# Mutating a nanobody against an ASCH domain-containing protein

Target, an ASCH domain-containing protein from Bacillota: MESTVKVLSLKEPWASLIAFGPKRIETRSWRTRYRGPLYIHASAARPSRSDPHIRELSELLPGREPACGLILCRCLLTGCVPMDEEFLSSMTDPTERLCGEYAPGRFAWLLGDVQVLSEPVPAKGRLGIWTFTLPDSQL

Starting nanobody, numbered sequentially along the chain: QVQLVESGGGLVQPGGSLRLSCAASRSTYIPLIMGWYRQAPGKERESVASHELGGFIVYADSVKGRFTISRDNAKNTVYLQMNSLKPEDTAVYYCTTFYLRTGETSWGQGTQVTVSS

In silico complex, binder last:
Amino acid sequence: MESTVKVLSLKEPWASLIAFGPKRIETRSWRTRYRGPLYIHASAARPSRSDPHIRELSELLPGREPACGLILCRCLLTGCVPMDEEFLSSMTDPTERLCGEYAPGRFAWLLGDVQVLSEPVPAKGRLGIWTFTLPDSQL
Amino acid sequence: QVQLVESGGGLVQPGGSLRLSCAASRSTYIPLIMGWYRQAPGKERESVASHELGGFIVYADSVKGRFTISRDNAKNTVYLQMNSLKPEDTAVYYCTTFYLRTGETSWGQGTQVTVSS
Repeated sequence: MESTVKVLSLKEPWASLIAFGPKRIETRSWRTRYRGPLYIHASAARPSRSDPHIRELSELLPGREPACGLILCRCLLTGCVPMDEEFLSSMTDPTERLCGEYAPGRFAWLLGDVQVLSEPVPAKGRLGIWTFTLPDSQL
Repeated sequence: QVQLVESGGGLVQPGGSLRLSCAASRSTYIPLIMGWYRQAPGKERESVASHELGGFIVYADSVKGRFTISRDNAKNTVYLQMNSLKPEDTAVYYCTTFYLRTGETSWGQGTQVTVSS
């Protein structure tokens, strides 16, 4: 049996930071009304090992290689809120700040209940929230 | 440590109504988001309704027009008025909160709703 699921693509290491690390807020320039199960896909782009920001993020994922081109985990999208002045002044967690871009005009996508898939699923990424068919054994 | 206490679940006939409530305690802050999720046996947990501080509300398509979410900020309590209940609404209903200052999502223990004749 198979199920159609909703997927969001992120570059590495940000996708792995959700699946295996501490990242629970995804930051985007656009808002969604979707709430519910959301699968996290690591896009095909390979991170540059010479980028100091990538190195700093990678310290939150010790011993892990980039998982490019794979659906890694399921989570729940529980909120999608604008980064207004109150949000930016109140959201001070340094780890979340490191793992995202916090600026006016952007949106915070709130992720909970992260569950890593038993086996990662190869997939090509698409823009926005996209749909994919997964075998129920991966759910 | 936020504590969420749900109440109002139970057994009801098709077409009936229930009102769920969920009080958040052990915090002096008002949650940015309060919401309801549900999980039926053998199914994934799904969103039912969410209510952001400032009035932004999202409903699942399957409950629009039948369910109404509301908040009482003085009591730090979220409600779910469930009308025209159907057997497919049978599930454990979970309350959730998000507090901006902590950046954390919290879950209640759940309350059973059973719609059966």

All structures and effects described here came from prediction rather than measurement, and may not reflect real binding.

## 1. I57P/L100D

The predicted binding verdict on I57P/L100D was that it worsened, and no reliable pose emerged. Binder I57 in CDR2 had made a backbone hydrogen bond to target R33, while L100 in CDR3 had rested against target F87, S90 and M91. Proline lacks a backbone NH and aspartate brings charge to a largely nonpolar patch, so either could have been responsible.

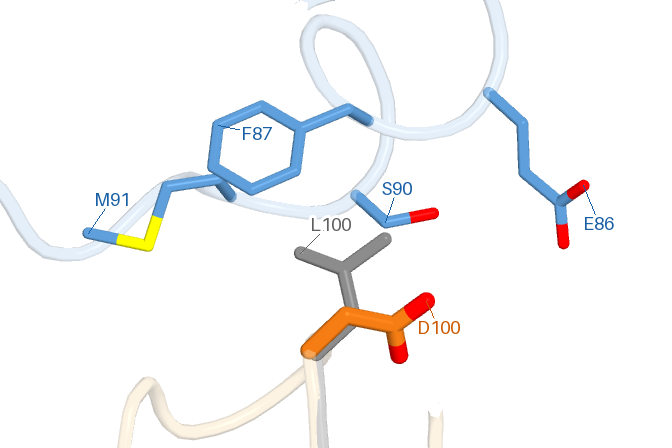
L100D, laid onto the earlier pose near target F87, S90 and M91, with the old side chain gray, the new one orange and target residues blue. Here and below, any dashes link polar atoms that lie close in one sampled model; the text goes by what most predictions agree on, which may be fewer bonds.

## 2. S50Y/L100V

For S50Y/L100V, modelled binding got worse, and the binder could not be placed with confidence. The small CDR2 residue S50 had only grazed target R35 and T78. Tyrosine may have crowded that space, or the shorter valine may have fallen short of target F87 and M91.

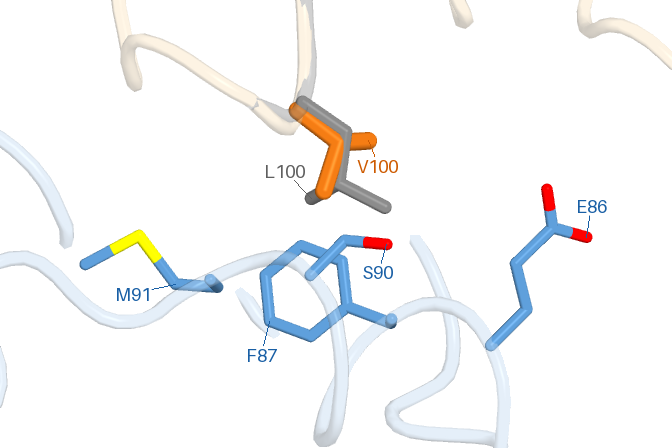
L100V beside target E86, F87, S90 and M91.

## 3. F56Y/F98E

Variant F56Y/F98E led to a predicted affinity loss, with no dependable pose. Binder F56 in CDR2 had lain against target R31 and R33, and F98 in CDR3 against target L110. Putting a carboxylate beside leucine seemed the harsher change, although the mutations were not tested separately.

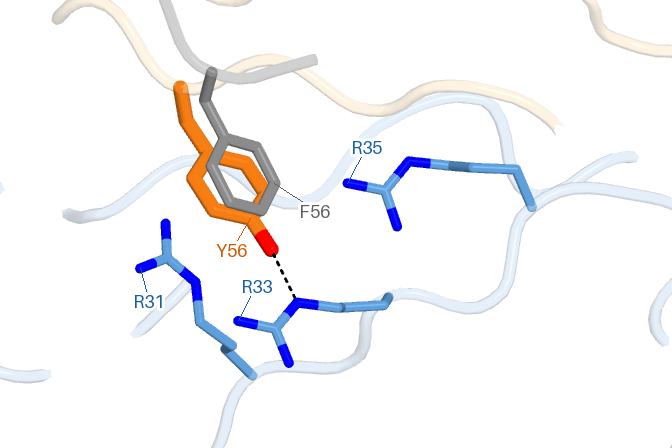
F56Y beside target R31, R33 and R35.

## 4. F56D/V58Q

In the F56D/V58Q variant, the computed association was weaker than in the reference, and the pose was uncertain. These CDR2 positions had packed against target R31, R33 and R35. Arginine offers a flat face and an aliphatic stem as well as charge, so the polar replacements may have given up useful packing.

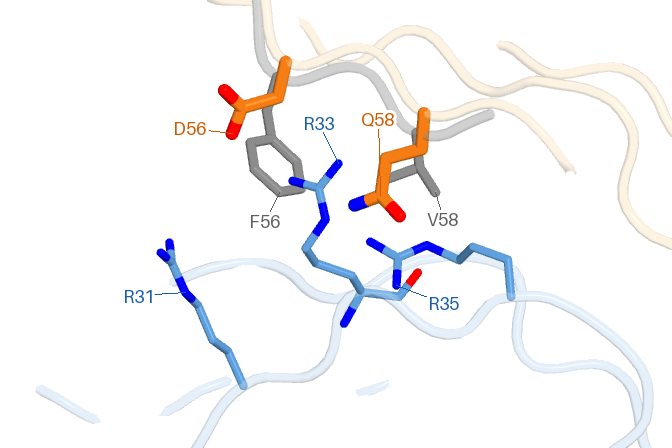
F56D/V58Q beside target R31, R33 and R35.

## 5. I33M

With I33M, the binder ranked far above the reference in predicted binding, and the mutation was carried forward. This CDR1 side chain moved from target L110 to T78, while binder L32 shifted from target V81 to L110. Binder S50 gained a hydrogen bond to the target's T78 backbone.

Flexible, unbranched methionine may have let the binder settle better against this strand. The gain came despite losing the salt bridge from binder E52 to target R31 and the backbone bond from binder I57 to target R33, and despite binder K64 approaching the like-charged R33.

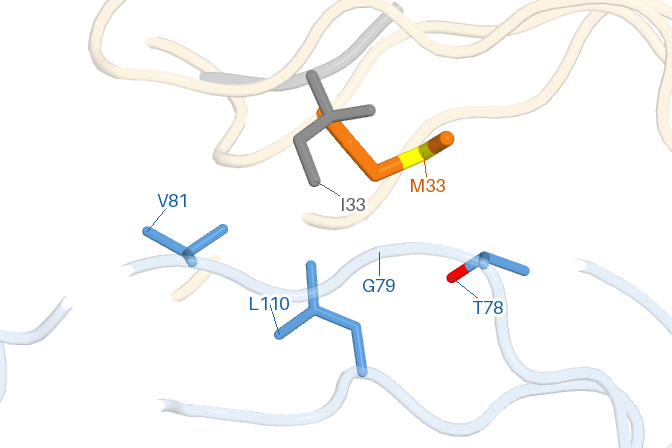
I33M beside target T78, G79, V81 and L110.

## 6. S50A/T105I

The verdict on S50A/T105I was weaker predicted binding. Alanine removed the hydroxyl, and the hydrogen bond to the target's T78 backbone disappeared. In CDR3, I105 packed against target T78 and G112, where threonine had only brushed L111 and G112. Binder L53 also reached target F87, while F98 left target R24. The lost hydrogen bond plausibly outweighed the added packing.

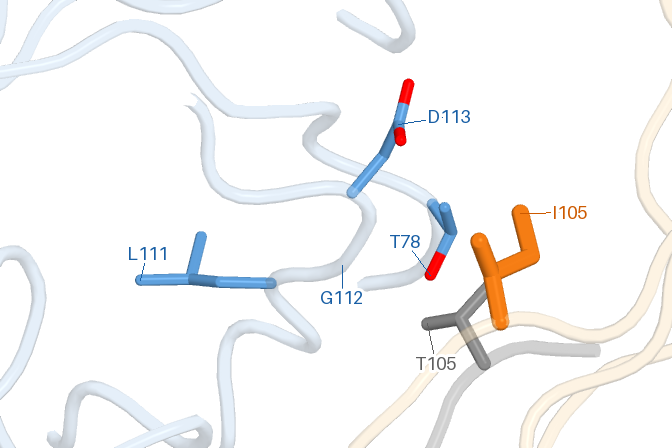
T105I beside target T78, L111, G112 and D113.

## 7. S50Y/E52G

When it came to S50Y/E52G, expected binding got far worse, and no trustworthy pose remained. In the reference, CDR2 residue E52 formed a salt bridge with target R35, lay against G79 and hydrogen-bonded to the C80 backbone. Glycine had no side chain for these roles, and tyrosine was probably too large to reproduce the bond from binder S50 to target T78.

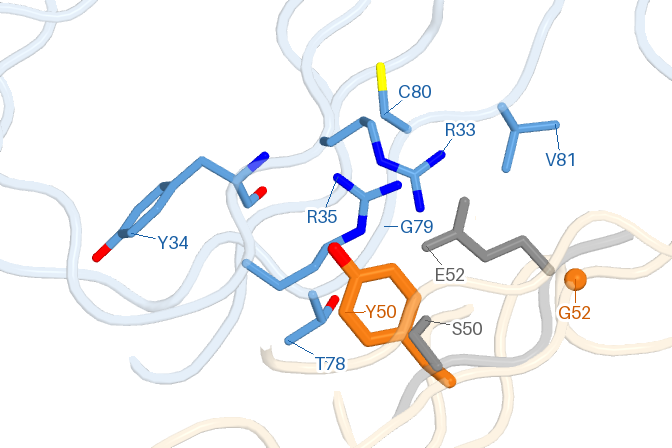
S50Y/E52G, laid onto the earlier pose near target R35, T78, G79 and C80.

## 8. E52I/G103Y

Variant E52I/G103Y gave a large predicted affinity loss and no settled pose. Isoleucine could supply neither the charge for target R35 nor a side-chain hydrogen bond to C80. Binder G103 in CDR3 had been at the fringe of target R24, and the effect of a bulky ring there could not be separated out.

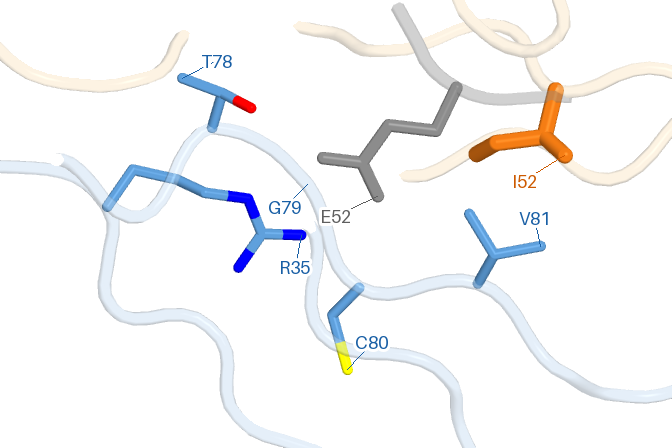
E52I beside target R35, G79 and C80.

## 9. I57D

In the I57D variant, modelled binding was stronger, and it became the reference. Isoleucine had by then only skimmed target R33, and aspartate made no lasting contact, so the contacts did not explain the gain. A negative charge may simply have suited the arginine-rich surroundings.

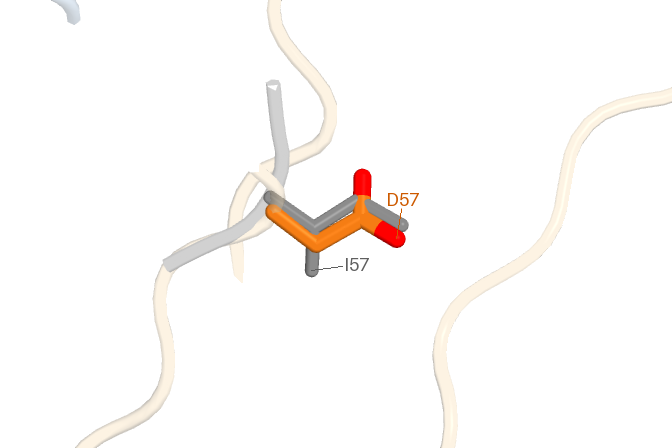
I57D, with no target residue close enough to be drawn.

## 10. F56Y/F98V

With F56Y/F98V, the binder fell far below the reference in predicted binding. Y56 still lay against target R31, as phenylalanine had. V98 kept target L110 but no longer reached I25, and binder S50 lost its bond to the target's T78 backbone. Reduced hydrophobic bulk at 98 was a plausible cause, though Y56 could have contributed.

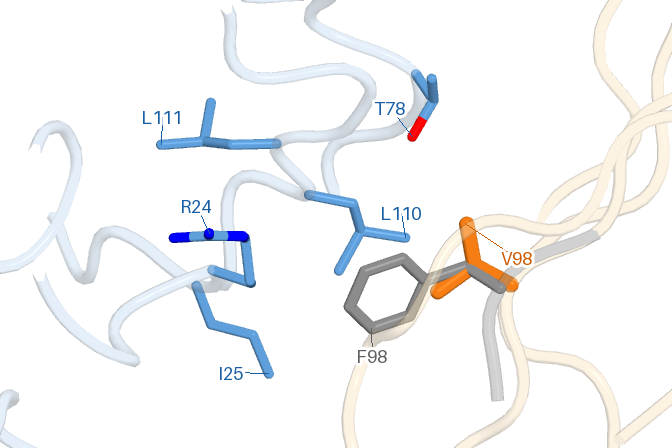
F98V beside target R24, I25 and L110.

## 11. G55R

For G55R, the computed verdict was much weaker binding. This CDR2 glycine had hardly met target P82, whereas arginine formed salt bridges with target D84 and E86. However, binder F56 left target R31, and framework W107 lost both its packing and its hydrogen bond with target D113. The new charge pairing apparently shifted the binder off more valuable contacts.

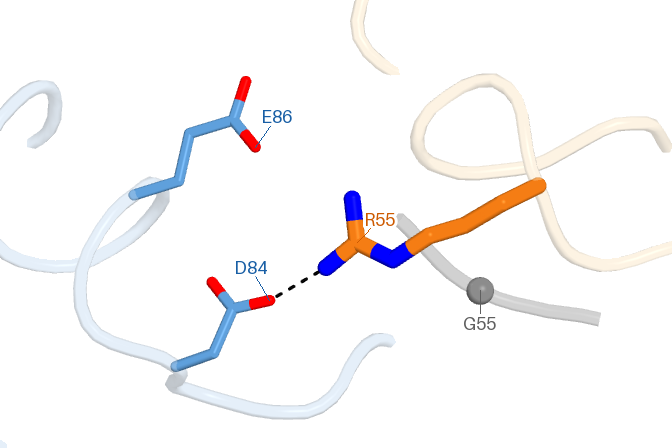
G55R near target D84 and E86, with the old binder laid onto the new pose.

## 12. G103P/T105L

As for G103P/T105L, predicted binding got better, and both mutations were kept. P103 packed against target I25 and E96, where glycine had just grazed R24. L105 turned threonine's glancing contacts into packing on target T78 and G112. Proline may also have stiffened CDR3, but neither mutation could be credited alone.

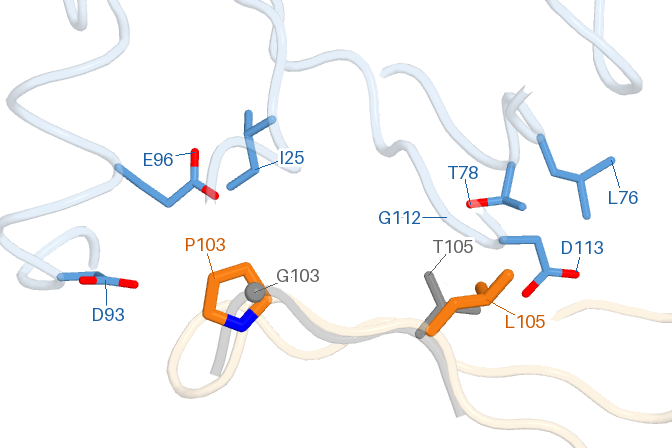
G103P/T105L beside target I25, T78, E96 and G112.

## 13. R101F/E104S

Variant R101F/E104S brought a predicted affinity gain and became the reference. Neither old CDR3 residue had held a steady contact. F101 made none either, and S104 only brushed target R24.

Nearby, binder F98 gained target R24 and L111, and L105 gained target D113. Binder L100 lost target F87 and S90, and P103 lost target I25. The benefit therefore looked indirect, perhaps arising from a reshaped loop.

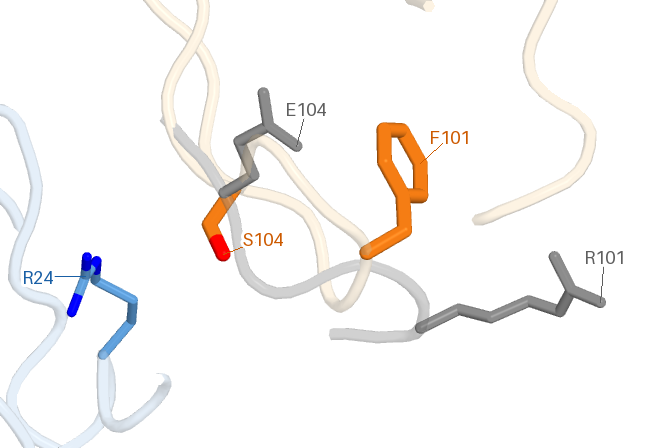
R101F/E104S near target R24.

## 14. E52Y

In the E52Y variant, the modelled interaction was far weaker than in the reference, and the pose became unreliable. This mutation isolated position 52. Together with the glycine and isoleucine variants, it suggested that the site needed glutamate's carboxylate to engage target R35 and the C80 backbone.

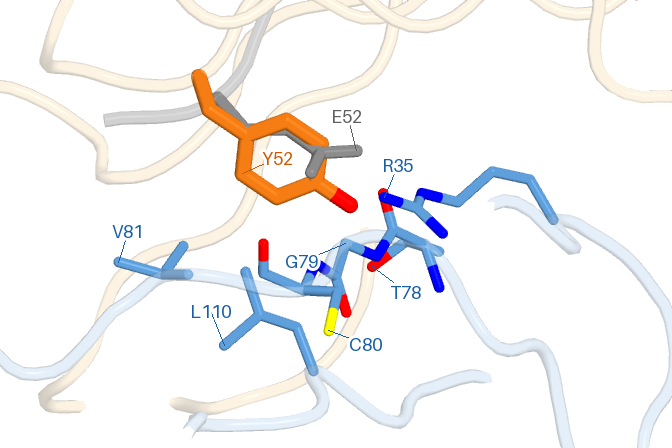
E52Y, laid onto the earlier pose near target R35, G79 and C80.

## 15. F98Y/S104E

With F98Y/S104E, the binder ranked below the reference in expected binding. Y98 hydrogen-bonded to the backbones of target R24 and L111 and kept its packing on L110 and L111, but lost that on R24 and I25. The restored E104 made no stable contact. Binder L100 regained target S90, and L105 traded target D113 for L76. The new hydrogen bonds may not have repaid the burial of a hydroxyl, though reverting position 104 could also have mattered.

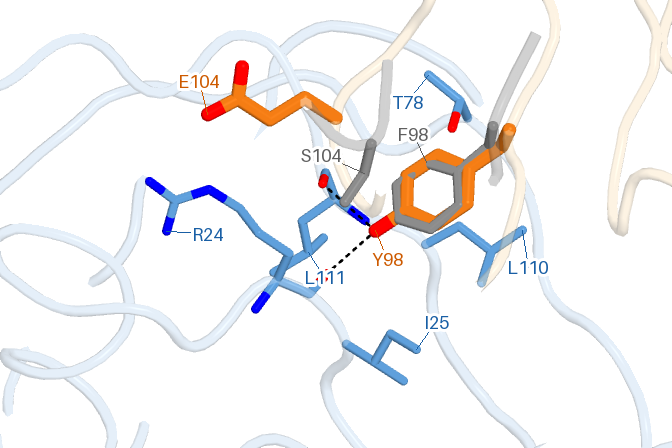
F98Y/S104E near target R24, I25, L110 and L111.

## What the target favored

The best design carried I33M/I57D/R101F/G103P/E104S/T105L. It had a confidently modelled interface and far better predicted binding than the start.

Final nanobody: QVQLVESGGGLVQPGGSLRLSCAASRSTYIPLMMGWYRQAPGKERESVASHELGGFDVYADSVKGRFTISRDNAKNTVYLQMNSLKPEDTAVYYCTTFYLFTPSLSWGQGTQVTVSS

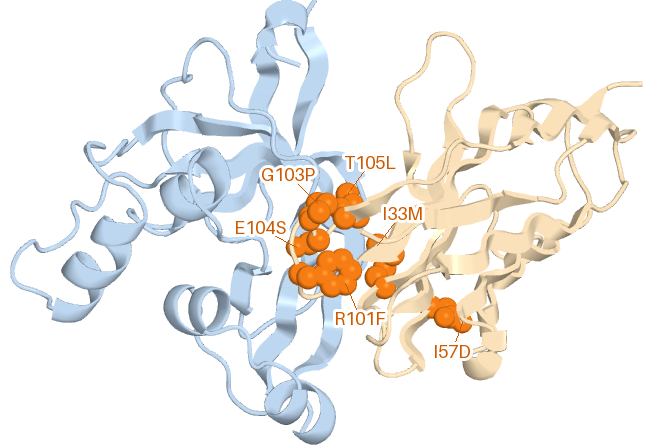
The final complex, with the target pale blue, the binder pale orange and mutated side chains as orange spheres.

The predictions favored a polar anchor in CDR2: glutamate at 52 for target R35 and C80, and serine at 50 for the target's T78 backbone. Around it they favored nonpolar packing, with binder M33 and L105 on target T78, F98 on target I25, L110 and L111, and L100 on target M91. Binder F56 and V58 covered the target's arginines, and aspartate was preferred to isoleucine at 57. The untested framework residues Y37, E44 and W107 met target L76, R74 and D113, respectively.

The clearest things to avoid were tyrosine at 52 and arginine at 55. Every variant replacing binder S50, F56, F98 or L100 also fared worse, though always alongside a second mutation. New salt bridges or hydrogen bonds did not raise predicted affinity when established packing was lost with them.